The target is pectinesterase from Rossellomorea marisflavi.

Target sequence: MSDQIQFTSYLEENLPKLGLGVPAVTTDTHKMYVGSNQGNLEIVNSENLQKVAGLTSSRVNIYVDSVGGSGSNDGSAARPFKTLQQAVDSIPKVINYDRFIFVKDGTYNEEVVVKSISGAAIYFQRMDGTVNADTPTGIVVKSMTFYDISGLCRIDHFEFMGEPEKTSASIRFSRTQ

Starting minibinder: MKSLTLDFTGLGQSKFTEEDVEKVKESIKEDAKKSGIIITDNTLKVELDEDPNTLDIYIYPEQ

Structure prediction before any mutation:
Amino acid sequence: MSDQIQFTSYLEENLPKLGLGVPAVTTDTHKMYVGSNQGNLEIVNSENLQKVAGLTSSRVNIYVDSVGGSGSNDGSAARPFKTLQQAVDSIPKVINYDRFIFVKDGTYNEEVVVKSISGAAIYFQRMDGTVNADTPTGIVVKSMTFYDISGLCRIDHFEFMGEPEKTSASIRFSRTQ
Amino acid sequence: MKSLTLDFTGLGQSKFTEEDVEKVKESIKEDAKKSGIIITDNTLKVELDEDPNTLDIYIYPEQ
């Protein structure tokens, strides 16, 4: 098998304007381009398309801890997020596998907004226990708004901060059209 | 202290109706009952918002 074609390769920062129809690859960013009269066009491979679309090969587990977490963490079990909104903001707009947001019991002084996510389900799952415990333990939040959400959403063992004269909703479902 | 477990689906539907309000209210009561919690009209209110594309749920402290 001697008939092989090798594209010219560059570092991304050194990629020149390619001639019309001329292909190139980048060795550091692993991208493919073709020259056009509108500039270099990136030819997206399936791996890069999955990254851009936020597609995964399995469900994604995300961890939140109001005490032990940090705004600079990545949401892994070893490095949980500090806020529920961090976890929500990490979810792409289109998901092909369920997202499980494991939430450690505690007070999250947040008005959480879950906006414009389509596809698979989103679970806010209690991390610290089993359902049906005699003593309820709380994941306490101010409110949650679900705006233009197509899939199943579940909240597990959530309590909403209550005030005798509450004028704003605890949970709101809304759509733009 | 009582915490709730709720499931929501069908959020991509057309405008919310009074039928949707009753379905959501009954769903919340049923889910709460599975957890040993009895929801009353003093602790739960479900209503259509001024924007008909919005459904509001209020959960109040028990009296």

All structures and effects on binding described here are computed, not measured, and reflect how a predicted model of each interface is judged.

The first trial makes the changes F16L and I57A, and the modelled interface deteriorates. In the template, the best design so far, the binder's Phe16 rests against the target's Phe173, while its Ile57 sits on a strand and touches the target's Ile171 and Phe173. The variant cannot be placed reliably. Both replacements are smaller, so they may leave this hydrophobic patch poorly covered. The starting design remains the template.

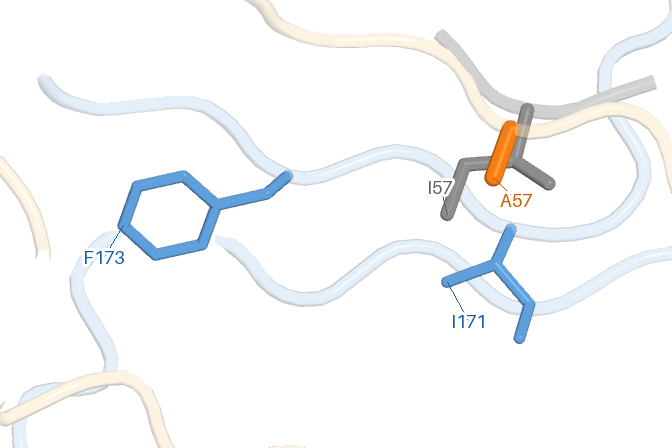
I57A beside the target's Ile171 and Phe173, with the old side chain in gray, the new one in orange and target residues in blue. Throughout, dashed lines are the polar contacts of just the one model drawn; the text counts only contacts that most of the models share.

Trial 2 combines S3P with I57R, and the modelled interface deteriorates sharply, leaving no dependable pose. In the template, the binder's Ser3 lies in a loop against the target's His157. The likelier trouble is Arg57, which would bring a charge to the nonpolar surface of the target's Ile171 and Phe173, although this pair cannot establish that. Neither change is kept.

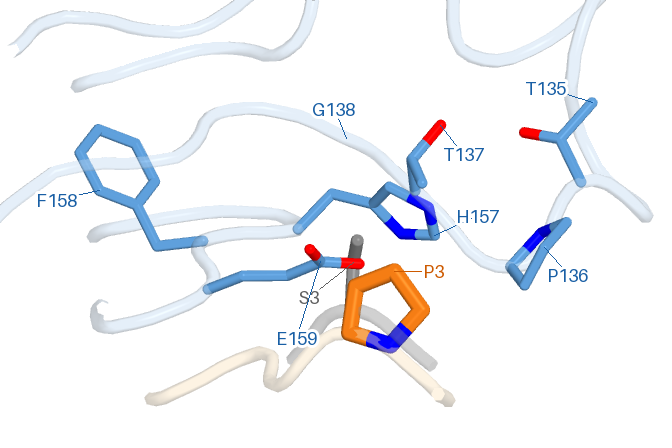
S3P near the target's His157, Phe158 and Glu159.

With L11K and F16L in trial 3, the modelled interface deteriorates. The binder's Leu11 and Phe16 both reach the target's Phe173 from a loop, and the variant's position on the target is uncertain. A charged lysine and a smaller, nonaromatic leucine are plausibly poorer partners for that ring, and both are discarded.

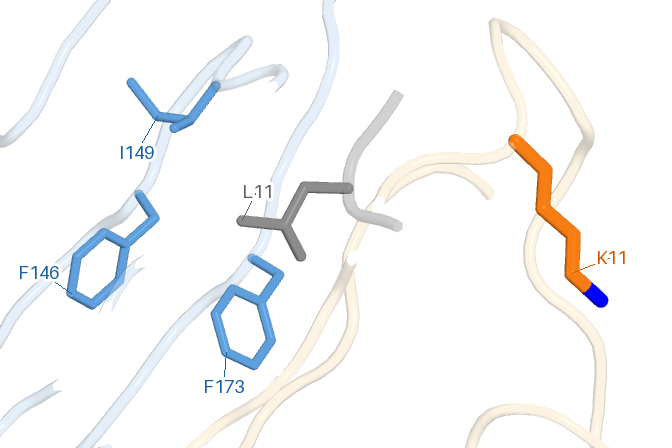
L11K, laid onto the template's pose, near the target's Phe146, Ile149 and Phe173.

Trial 4 brings M1S and S3P, which improve the modelled interface. The binder's first residue only grazes the target's Glu159, whether methionine or serine. Its Pro3 keeps the serine's contact with the target's His157 and adds one with Glu159. Proline may also stiffen the approach to the binder's first strand, but the credit belongs to the pair. The result points to Arg57 as the problem in trial 2. This variant becomes the template.

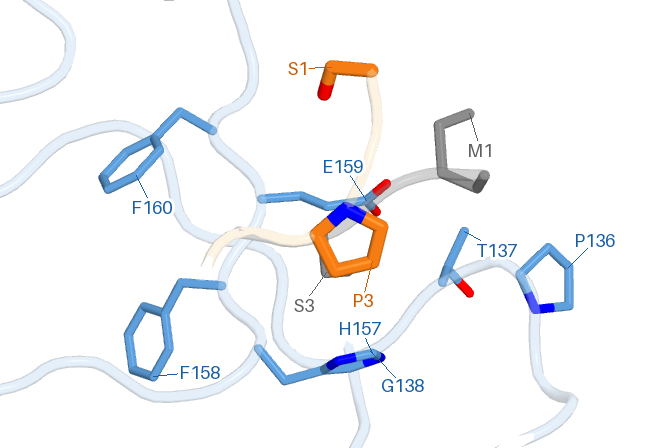
S3P and M1S near the target's His157, Phe158 and Glu159.

The modelled interface deteriorates under F16H and N53S in trial 5. The binder's Phe16 lies against the target's Phe173 and Arg175, whereas the more polar histidine finds no consistent partner. In another binder loop, Ser53 hydrogen-bonds to the backbone of Arg175 but gives up the asparagine's packing against it. The binder's Phe8 also loses the target's Phe146. Thinner packing probably explains the result, and the template stands.

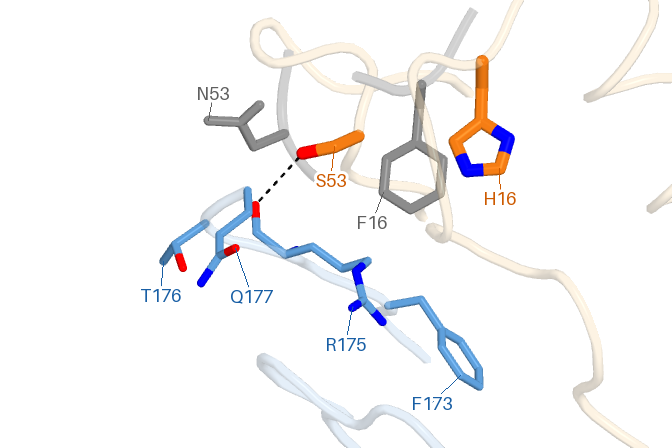
N53S and F16H near the target's Phe173, Arg175 and Gln177.

In trial 6, F16I and T54I make the modelled interface deteriorate. The binder's Ile16 still reaches the target's Arg175 but misses Phe173. On the binder's third strand, Thr54 touches the target's Arg172 and Ser174 and hydrogen-bonds to the serine. Isoleucine has no hydroxyl and keeps only the Arg172 contact. The binder's Phe8 also parts from the target's Ile155. Any of these losses could matter, and both changes are dropped.

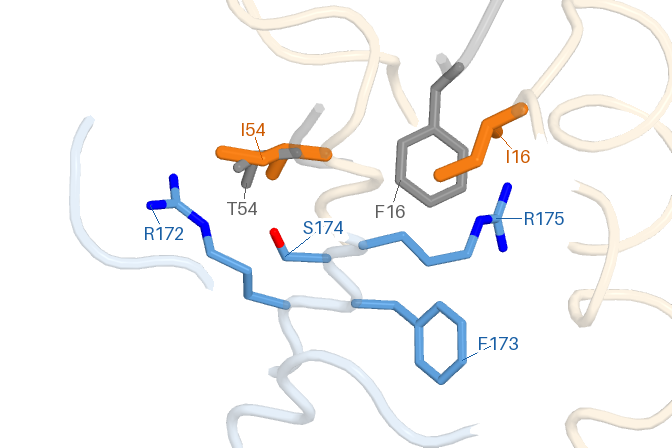
T54I and F16I beside the target's Arg172, Phe173, Ser174 and Arg175.

Trial 7 tests S1P and F8I; the modelled interface deteriorates. The binder's Pro1 is as peripheral as the serine was. On its first strand, Ile8 retains the phenylalanine's contacts with the target's Phe146, Ile155, Ile171 and Phe173, and adds packing to its backbone bond with Cys153. The binder's Gln13 even gains a backbone hydrogen bond to the target's Arg175. These contacts do not explain the decline, though an aromatic ring may fill the site better. The template is unchanged.

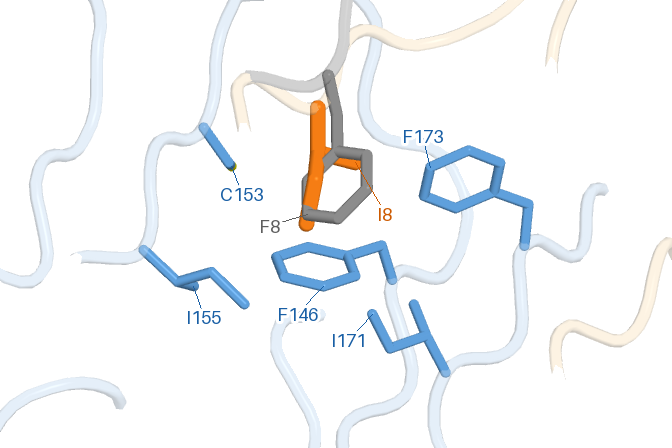
F8I among the target's Phe146, Cys153, Ile155, Ile171 and Phe173.

L11M and D49N follow in trial 8, and the modelled interface improves. The binder's Met11 meets the target's Phe173 as leucine did. Its loop residue Asp49 forms a salt bridge with the target's Arg172, which the neutral asparagine only brushes, and its Phe8 loses the target's Phe146 and Ile155. The gain is therefore not evident from the contacts. Flexible methionine may settle better against the ring, and this salt bridge appears dispensable. Both changes enter the template.

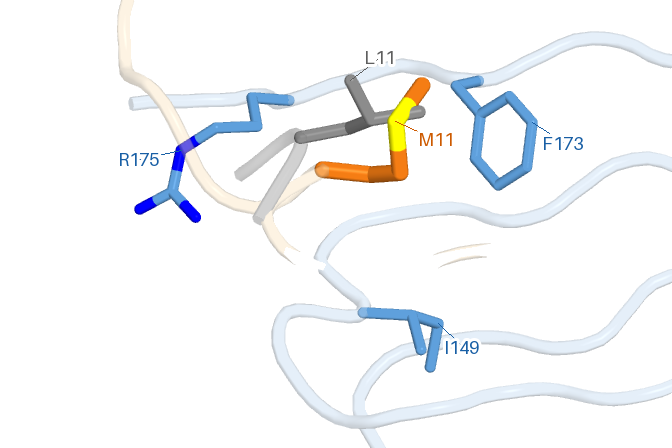
L11M near the target's Ile149, Phe173 and Arg175.

Trial 9 pairs F8I with M11I, and the modelled interface deteriorates greatly. The binder's Ile8 picks up packing with the target's Phe146 and Cys153 but loses Ile171, while its Ile11 still touches Phe173. Elsewhere, the binder's Leu55 gains contact with that ring and its Asp7 stops packing against the target's Arg154. The shapes of the branched side chains may fit poorly despite being hydrophobic. Neither is retained.

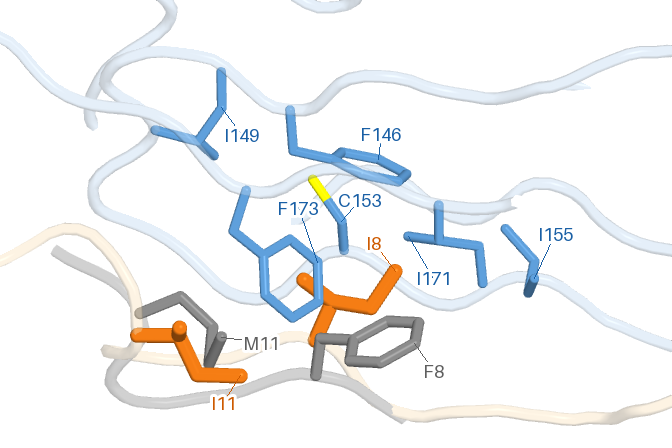
F8I and M11I near the target's Phe146, Cys153, Ile171 and Phe173.

When trial 10 introduces M11I and G12A, the modelled interface deteriorates. The binder's Ile11 again reaches the target's Phe173, and its Phe8 regains Ile155. However, the backbone hydrogen bond from the binder's Gly12 to the target's Arg175 disappears with alanine. The loop may need glycine's flexibility to make that bond, though the isoleucine could share the blame. The template stays.

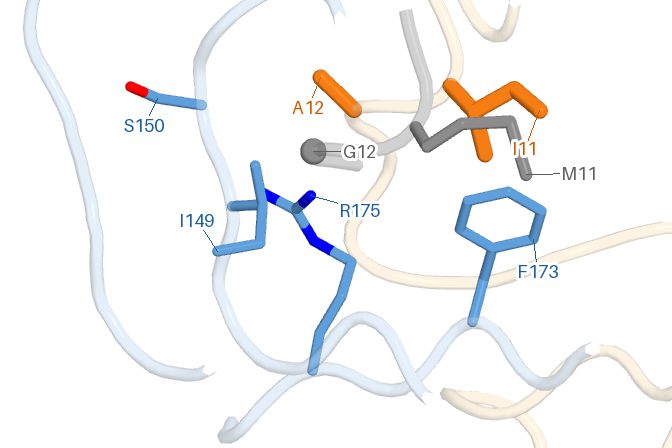
M11I and G12A near the target's Ile149, Phe173 and Arg175.

A steep deterioration of the modelled interface accompanies L4Y and I59V in trial 11. The binder's Tyr4 preserves the backbone bonds to the target's His157 and Phe158. At the end of the binder's third strand, the shorter Val59 keeps the contacts with the target's Phe160 and Ser170 but loses a backbone hydrogen bond to Lys166. That seems little for so large an effect, so the bulky tyrosine may also be hard to accommodate. Both are set aside.

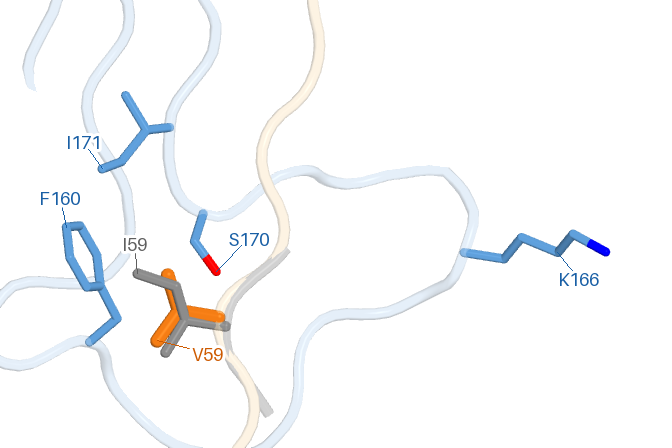
I59V beside the target's Phe160, Lys166, Ser170 and Ile171.

Trial 12 applies N53A and I57K, and the modelled interface deteriorates severely. No trustworthy pose emerges. In the template, the binder's Asn53 bonds to the target's Arg175 backbone to backbone, which alanine could in principle still do. Lysine, like arginine earlier, would put a charge against the target's Ile171 and Phe173, making it the stronger suspect. The template carries on unaltered.

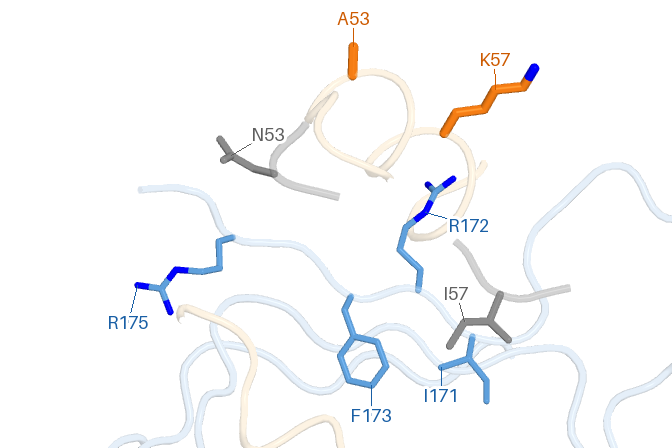
I57K and N53A, laid onto the template's pose, near the target's Ile171, Phe173 and Arg175.

With P3A and D7E, trial 13 sees the modelled interface deteriorate. The binder's Ala3 touches the target's His157 but no longer Glu159. On the binder's first strand, the longer Glu7 lies against the target's Leu152 and Arg154, yet lacks the aspartate's salt bridge to that arginine. A new contact between the binder's Asn53 and the target's Gln177 apparently does not compensate, and neither change survives.

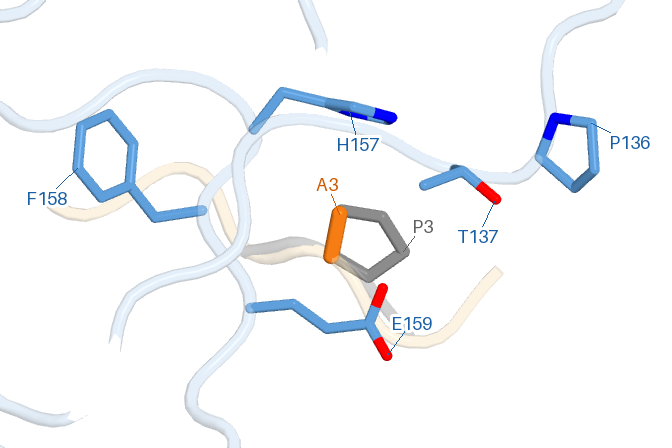
P3A near the target's His157, Phe158 and Glu159.

In trial 14, L4A joins D7E, and the modelled interface deteriorates markedly. This time the binder's Glu7 does form the salt bridge with the target's Arg154, and Ala4 keeps the backbone pairing with His157 and Phe158. The binder's Leu6 and Phe8 gain some packing, but its Phe8, Met11 and Gly12 lose the target's Ile171, Phe173 and Arg175, respectively. Removing the leucine may shift how the strand sits, with effects reaching the following loop. The template is retained.

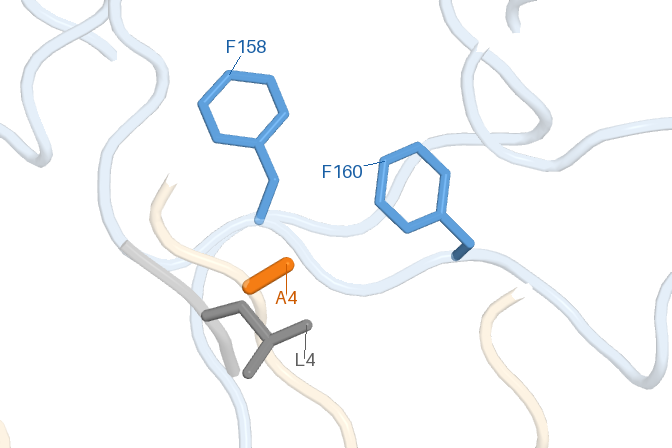
L4A beside the target's Phe158 and Phe160.

Trial 15 restores the starting residues through P3S and M11L, and the modelled interface deteriorates substantially. The binder's Ser3 loses the target's Glu159, and its Pro61 loses Glu163. Its Leu11 still meets the target's Phe173 and adds a backbone hydrogen bond to Arg175. The result suggests that proline, methionine or both contributed to the earlier gains, and both stay in the template.

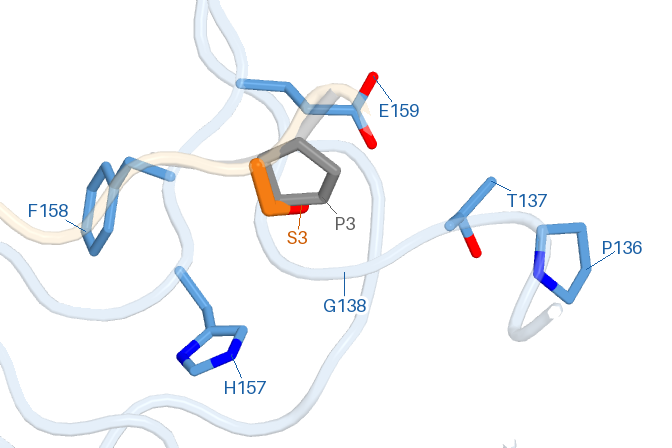
P3S near the target's His157, Phe158 and Glu159.

S27N and Y58F improve the modelled interface in trial 16. Position 27, in the binder's helix, has no lasting contact with the target as either residue. On the binder's third strand, Tyr58 touches the target's Lys166, Ser168 and Ala169, whereas Phe58 lies against Pro164 and Ala169. Without its hydroxyl, the ring may suit these nonpolar partners better, though an indirect effect of Asn27 is possible. Both changes are carried forward.

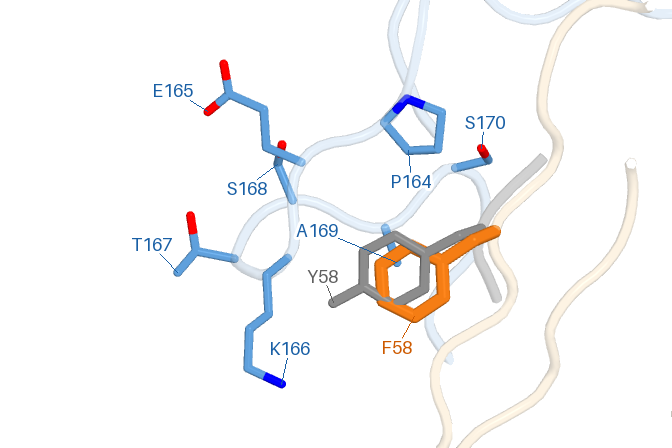
Y58F near the target's Pro164, Lys166, Ser168 and Ala169.

The best design overall carries M1S, S3P, L11M, S27N, D49N and Y58F. Its modelled interface is confidently placed and greatly improved over the start.

Final sequence: SKPLTLDFTGMGQSKFTEEDVEKVKENIKEDAKKSGIIITDNTLKVELNEDPNTLDIFIYPEQ

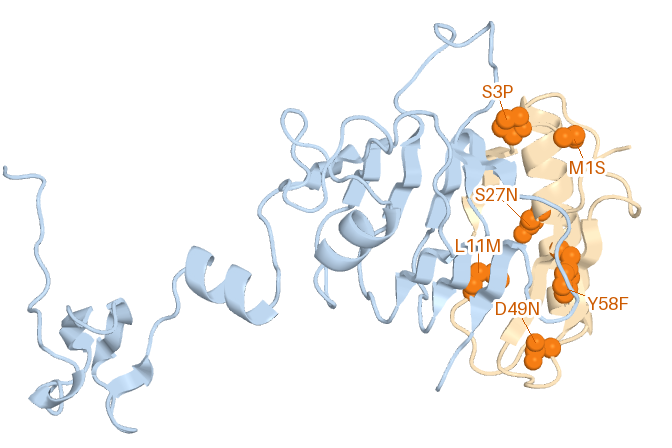
The final complex, with the target in pale blue, the binder in pale orange and side chains that differ from the start as orange spheres.

The predictions favor a binder that pairs its backbone with two target strands. Binder residues 4, 6 and 8 follow the target from Phe158 to Cys153, while residues 53, 55, 57 and 59 follow it from Arg175 to Ser170. The target's Ile171 and Phe173 form a hydrophobic center, best served here by the binder's Phe8, Met11, Phe16 and Ile57. Around it, the favored designs keep the binder's Asp7 and Asp56 for salt bridges to the target's Arg154 and Arg172, Thr5 and Thr54 for hydrogen bonds to Asp156 and Ser174, and Gly12 for a backbone bond to Arg175. At the edges, they have the binder's Pro3, Leu4, Phe58 and Ile59.

The predictions disfavor positive charges at binder positions 11 and 57, shrinking Ile57, replacing Phe8 or Phe16, and making Leu4 much larger or smaller. Because every trial combines changes, these preferences remain inferences for any single position.